# Substitutions in a minibinder against a tetratricopeptide repeat protein

The starting design is a 70-residue minibinder whose three helices lie against a largely helical surface of its target, a tetratricopeptide repeat protein.

Target sequence: MDKEINKLYDAGNVDRAIHLLVKKIDAHLQNVDNYLQLSTYLLEQGSADQAQKLLEEAMHLVKKPQELYYNLAICYYMQGEYEKALGLLDQIPNDDLTLYQKALVYQKIGQNQKALAFALTIKNRDAKTLELIGDIWLSMGNFEEAQKNYLSIAEEEKTAKVYFLLGVASFENDRDQAEKYFDKSKSLDAKYYSKAKQQYGNLLGLISGKEKNNG

Starting design: MDYKNPKYKKAARKAAKEEMETGKKAYKKFGRKRFELDLIGAYFANKFPPEIIKELAEMGRKYLEEVESQ

Folding the sequences together gives this model.
Amino acid sequence: MDKEINKLYDAGNVDRAIHLLVKKIDAHLQNVDNYLQLSTYLLEQGSADQAQKLLEEAMHLVKKPQELYYNLAICYYMQGEYEKALGLLDQIPNDDLTLYQKALVYQKIGQNQKALAFALTIKNRDAKTLELIGDIWLSMGNFEEAQKNYLSIAEEEKTAKVYFLLGVASFENDRDQAEKYFDKSKSLDAKYYSKAKQQYGNLLGLISGKEKNNG
Amino acid sequence: MDYKNPKYKKAARKAAKEEMETGKKAYKKFGRKRFELDLIGAYFANKFPPEIIKELAEMGRKYLEEVESQ
Repeated sequence: MDKEINKLYDAGNVDRAIHLLVKKIDAHLQNVDNYLQLSTYLLEQGSADQAQKLLEEAMHLVKKPQELYYNLAICYYMQGEYEKALGLLDQIPNDDLTLYQKALVYQKIGQNQKALAFALTIKNRDAKTLELIGDIWLSMGNFEEAQKNYLSIAEEEKTAKVYFLLGVASFENDRDQAEKYFDKSKSLDAKYYSKAKQQYGNLLGLISGKEKNNG
Repeated sequence: MDYKNPKYKKAARKAAKEEMETGKKAYKKFGRKRFELDLIGAYFANKFPPEIIKELAEMGRKYLEEVESQ
């Protein structure tokens, strides 16, 4: 990674950092590190289509195209190309990052048992991994296991989303505790909480038939 | 996530149908309230696109009408 270009990027000078990286790529067409750095910036900036195009072109230019697989798989994942993403990820050794990404893809296609298997194989379970495991259990209707994983996240790393989902997971068994979790979600991020509560009520109303389809 | 991507919508629709089958099992074992909570939990865990949310909710409503119309 070019550290001087990354200092510009981290300082918010995104357009300049990308410009310099493009010039560096043009001067060194086979240097994998430049493609990885630029595609990472493009992904972080929400330009998954541009990152994908860059990496697909680089696949024909670099000596070891497999070094691009992880970033290209993320591009495919962000654009809903889940089979292509898995095809690349299956060719990468299963380190924690790769296991996490596989679990995300399997979750998105509704294969929750496979998603869980990959997520539980992760060795260093950080807050995002514990949240993902909780999300998978919640999707499988196992509210006790979902709660267990959400609660294991360090208190300072719990977000408004995690507290909201703790509330959802607790509601059937302990309504008073669920309301306390909802209150914590609201105190951390009132905007998130308000939107999540609205989505919760809207979906419940639609499922229960309280909102008539014909108007 | 790009909700306009046709391939994302197709995958999300397939995932929502699988979640509905899980919810039906929850209904049979625990009743209506657990069915509703299972579908809501699946929504928040997966963050389905808005049109897929409506399709999931419609499938749930139709199922409840079928099994509770007796």

The binder's N-terminus and helix 1 sit by target residues Tyr77 to Tyr82, Ile109 and Asn112. Helix 2 makes most of the contacts, spanning the target's Gln107, Phe143, Phe164, Glu172 and the helix from Ala196 to Ser208, whose end also meets binder helix 3. All structures are predicted, and the effect of each substitution is inferred from the modelled interface, not measured.

## 1. R34D

Arg34, in binder helix 2, forms a salt bridge with target Glu172, lies against Phe143 and hydrogen-bonds to the Gly141 backbone. With aspartate here, the mutant is a poorer predicted binder than the starting design. It cannot be placed reliably on the target, possibly because Glu172 repels the new negative charge.

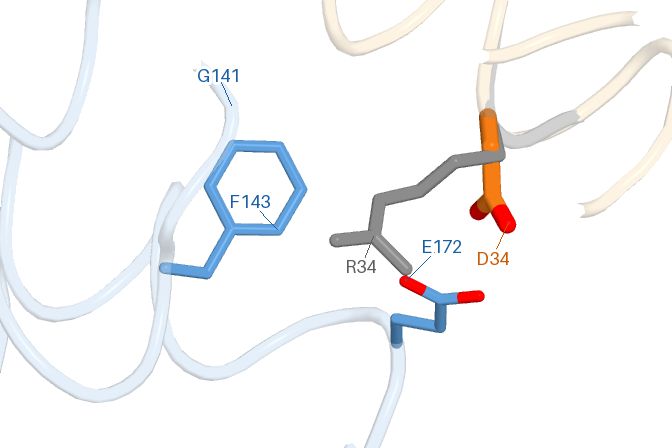
R34D, overlaid on the earlier pose, with the old side chain gray, the new one orange and target residues Gly141, Phe143 and Glu172 blue. Dashes in these pictures mark polar contacts in a single prediction; the text goes by what most predictions agree on, which may be fewer bonds.

## 2. R32Q

Glutamine replaces Arg32 of helix 2, which donates a hydrogen bond to the backbone of target Ser208. Predicted binding is poorer than for the starting design. The binding mode is uncertain, but glutamine may be too short to keep that bond.

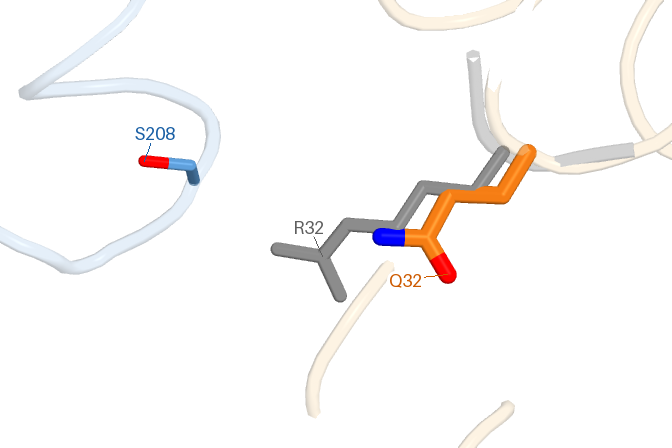
R32Q, overlaid on the earlier pose, beside target Ser208.

## 3. F44I

Phe44 of helix 2, nestled among target Phe164, Leu165, Ala196 and Tyr200, becomes isoleucine. The result is a poorer predicted binder, so the starting design stays. No dependable placement emerges; a smaller, branched side chain probably underfills this hydrophobic pocket.

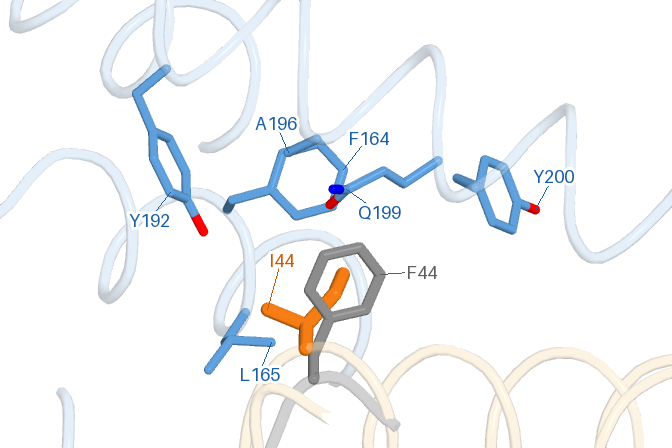
F44I among target Phe164, Leu165, Ala196 and Tyr200.

## 4. E19I

In helix 1, isoleucine replaces Glu19, which hydrogen-bonds to target Asn112. This mutant is a far better predicted binder and becomes the best design so far. Ile19 only grazes target Ser139, while binder Arg61 gains contact with target Ile207. These small changes do not readily explain the gain, though removing a charge that is costly to bury may contribute.

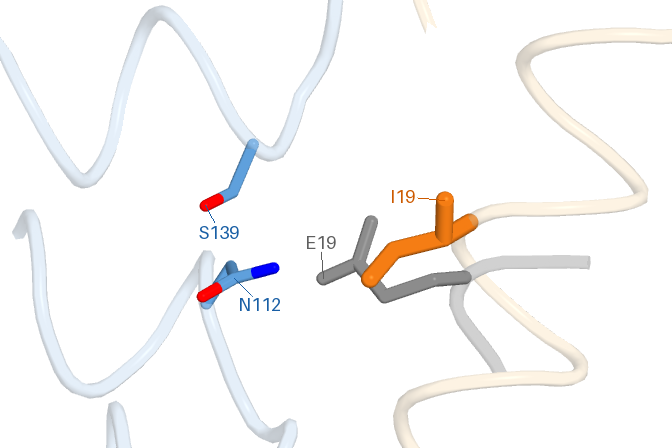
E19I near target Asn112 and Ser139.

## 5. R34V

In the E19I design, Arg34 still meets target Phe143 and pairs with Glu172. Substituting valine gives a far poorer predicted binder. Its position on the target is unresolved, but valine cannot form the salt bridge, and its branched shape is less suited to a helix.

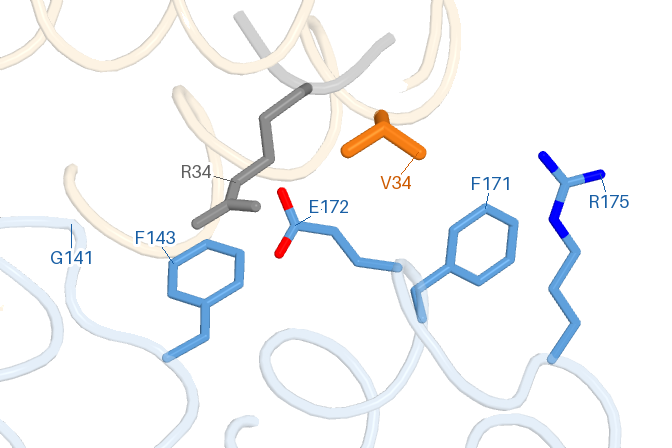
R34V with target Gly141, Phe143, Phe171, Glu172 and Arg175.

## 6. R61F

Arg61 of helix 3, resting against target Ile207, is changed to phenylalanine. Relative to the E19I design, predicted binding is poorer. The ring reaches target Ile207, Ser208 and Gly209, so broader contact alone is not enough. A flexible, polar side chain may better suit the end of this target helix.

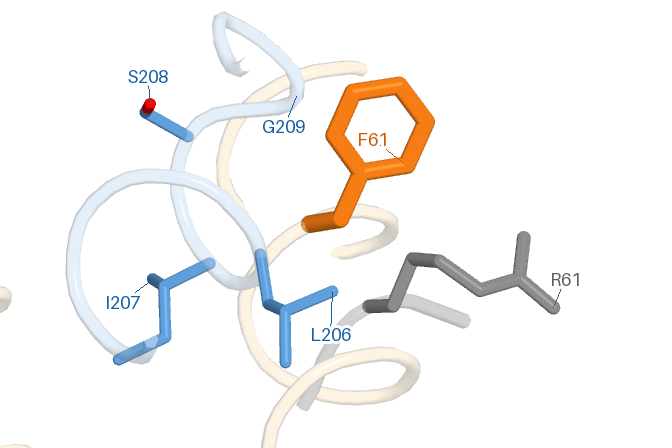
R61F beside target Leu206, Ile207, Ser208 and Gly209.

## 7. F44V

Valine takes the place of Phe44 in the pocket lined by target Phe164, Leu165, Ala196 and Tyr200. The mutant is a far poorer predicted binder than the best design so far. Val44 touches only target Gln199 and Tyr200, and the binder's Tyr43 and Ala45 lose their hydrogen bonds to target Gln199 and Gln107. Despite new contacts elsewhere, this suggests that the aromatic ring both fills the pocket and seats its neighbours.

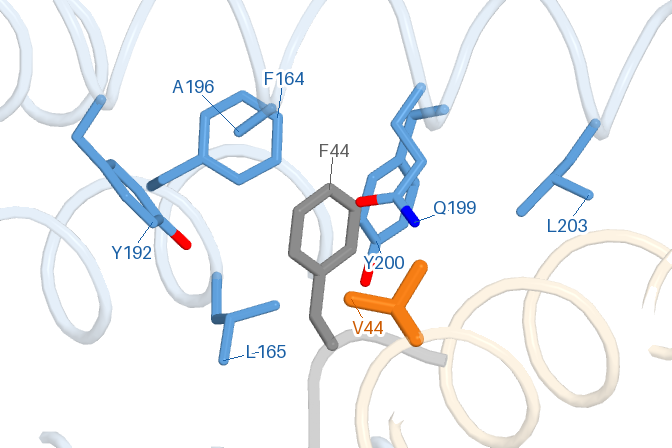
F44V among target Phe164, Leu165, Ala196, Gln199 and Tyr200.

## 8. I40T

Ile40 of helix 2 lies against target Tyr200, Leu203 and Leu204. With threonine in its place, predicted binding falls far below that of the E19I design. The modelled complex is unreliable, but a smaller side chain bearing a hydroxyl is probably a poor match for this nonpolar patch.

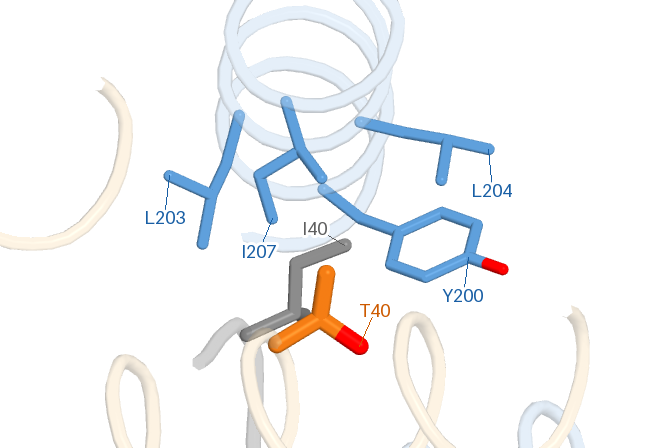
I40T facing target Tyr200, Leu203, Leu204 and Ile207.

## 9. A57L

Leucine replaces Ala57, a helix 3 residue that touches target Leu206. This makes a poorer predicted binder than the best design so far. Leu57 contacts target Leu203 and Ile207 instead, binder Arg61 leaves Ile207, and binder Ala45 loses its bond to target Gln107. The added bulk may shift the binder, at a cost that new contacts with target Lys108 do not repay.

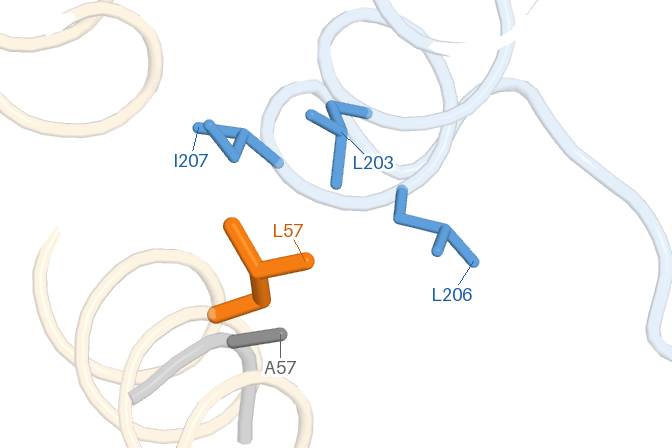
A57L against target Leu203, Leu206 and Ile207.

## 10. D38F

Asp38 of helix 2, which in the E19I design only brushes target Gly141 and Phe143, becomes phenylalanine. A far better predicted binder results, and E19I+D38F is carried forward. Phe38 lies against target Ser139, Gly141 and Phe143. Binder Ile19 settles onto target Ser139 and binder Leu37 reaches Phe171 and Glu172, although binder Phe44 loses contact with Tyr200. The ring plausibly covers a surface beside target Phe143 that offered a carboxylate little.

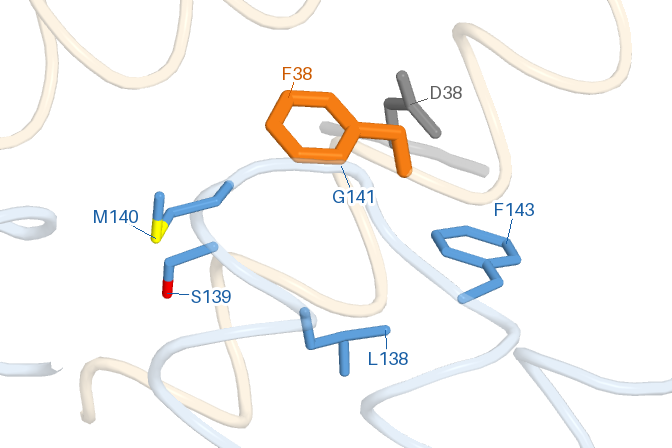
D38F with target Leu138, Ser139, Met140, Gly141 and Phe143.

## 11. L37I

Leu37 of helix 2, now touching target Phe143, Phe171 and Glu172, is exchanged for isoleucine. Predicted binding is essentially unchanged, and leucine is retained. Ile37 keeps target Phe143 and trades the other contacts for Val168, while binder Phe44 regains Tyr200 and binder Lys33 loses Phe171. The site appears to accept either aliphatic shape.

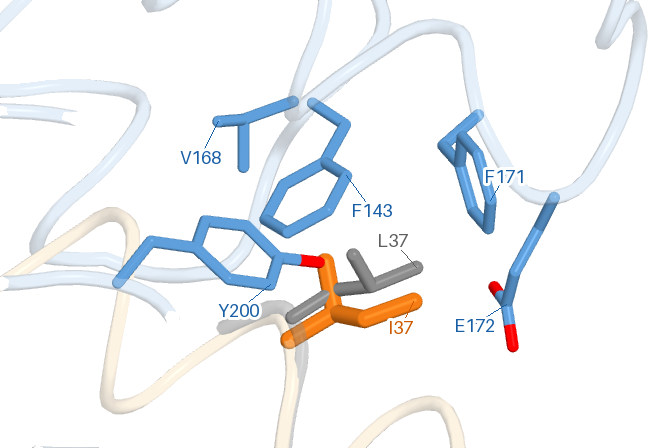
L37I near target Phe143, Val168, Phe171 and Glu172.

## 12. R34N

Asparagine replaces Arg34, the binder's partner for target Phe143 and Glu172. Compared with E19I+D38F, this is a far poorer predicted binder. Asn34 scarcely reaches Glu172, and binder Ile19 and Leu37 lose their contacts with target Ser139 and Glu172, respectively. Polarity without length or positive charge seems insufficient.

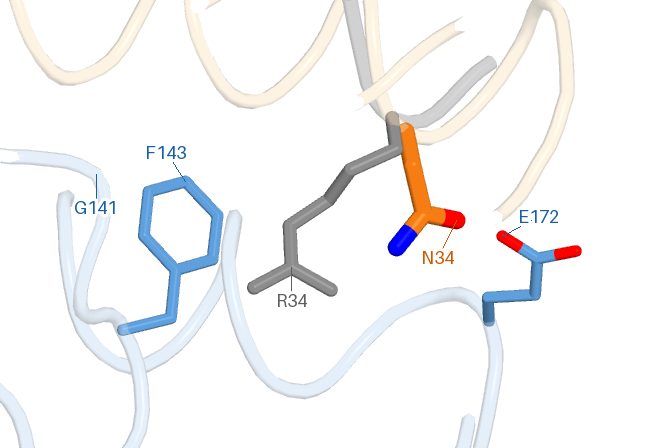
R34N beside target Gly141, Phe143 and Glu172.

## 13. R34K

The same Arg34, lying on target Phe143 and paired with Glu172, is changed to lysine. The mutant is a poorer predicted binder than the best design so far. Lys34 keeps the salt bridge but loses Phe143. The milder penalty than with asparagine suggests that charge supplies part of arginine's value, and that its flat guanidinium group adds contact with the ring.

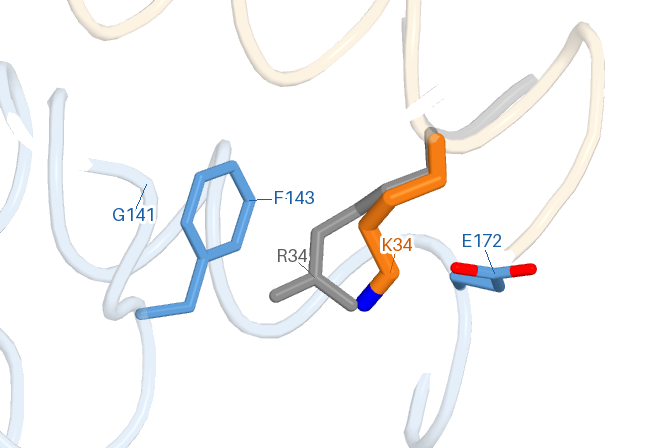
R34K beside target Gly141, Phe143 and Glu172.

## 14. K33W

Tryptophan replaces Lys33 of helix 2, which leans on target Phe171. Predicted binding is far poorer than for E19I+D38F. Trp33 meets target Glu172 instead, and binder Leu37 loses its contact there. The bulky ring may crowd this site while removing a positive charge near the glutamate.

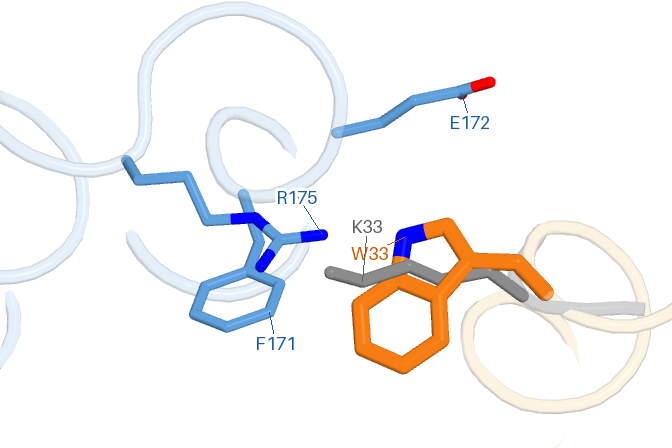
K33W with target Phe171, Glu172 and Arg175.

## 15. G60I

Gly60 of helix 3 makes only glancing contact with target Ile207. Isoleucine here yields a poorer predicted binder, and glycine is kept. Ile60 rests on Ile207 while binder Arg61 loses its own contact there, as with A57L. Extra bulk on this face of helix 3 may displace existing packing.

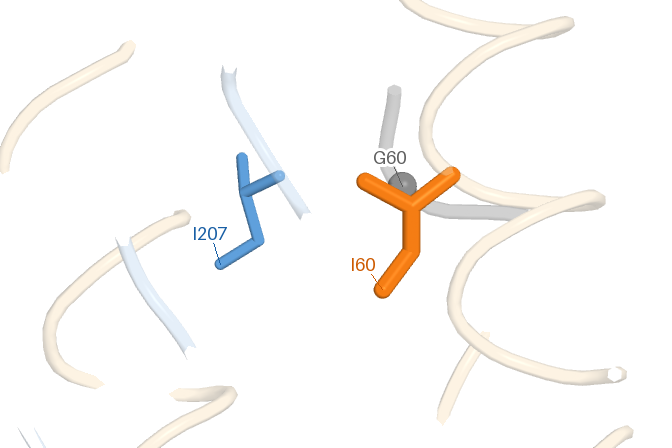
G60I next to target Ile207.

## 16. I53G

Ile53 of helix 3, just within reach of target Leu203, becomes glycine. The mutant is a better predicted binder than E19I+D38F, and the substitution is kept. Gly53 likewise makes little contact with Leu203. Elsewhere, binder Tyr8, Lys33 and Lys54 gain contacts with target Lys108, Glu172 and Leu206, respectively, while binder Ile40 loses Leu203. Removing the side chain may let the binder settle differently, although glycine usually costs helix stability.

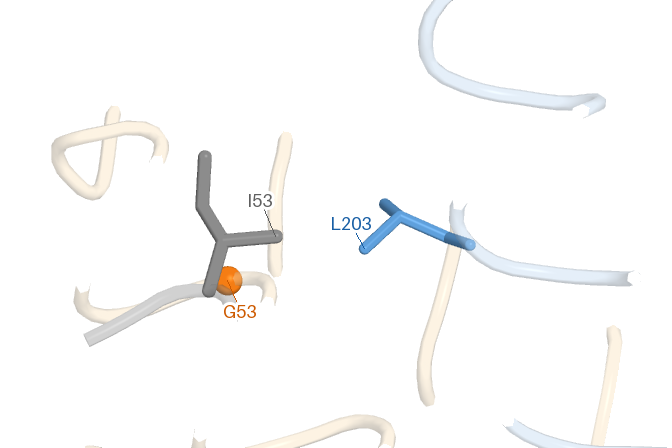
I53G next to target Leu203.

## The final design and what the target favors

The best design overall is E19I+D38F+I53G, a far better predicted binder than the starting design, with a confidently modelled interface.

Final design: MDYKNPKYKKAARKAAKEIMETGKKAYKKFGRKRFELFLIGAYFANKFPPEIGKELAEMGRKYLEEVESQ

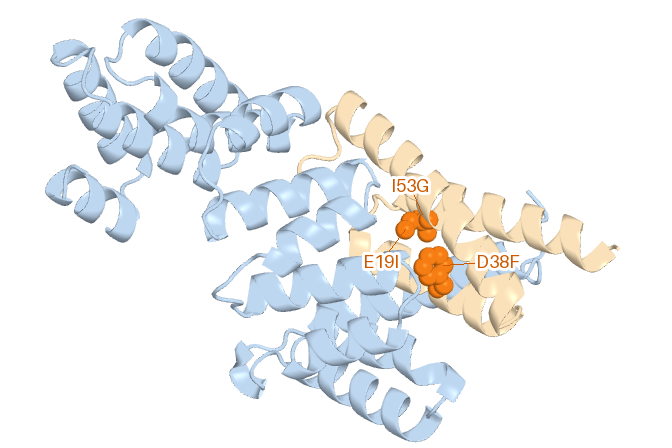
The final complex, with the target pale blue, the binder pale orange and the substitutions E19I+D38F+I53G as orange spheres.

Binder helix 2 carries the interface. The predictions favor an aromatic ring at position 44, in the pocket by target Phe164 and Leu165, and another at 38, beside target Ser139 and Phe143. They favor a hydrophobic side chain at 40, against target Tyr200 and Leu204, and accept leucine or isoleucine at 37. At 34, arginine, which engages both target Glu172 and Phe143, outperforms every alternative tried. On the binder's flanking helices, the preferences are isoleucine over glutamate at 19, small residues at 53, 57 and 60, and arginine over phenylalanine at 61.

The predictions argue against shrinking the binder's hydrophobic anchors at 40 and 44, removing the positive charge at 34, leaving acidic residues at 19 and 38, and adding bulk at 33 or where helix 3 faces target Leu203 to Ile207.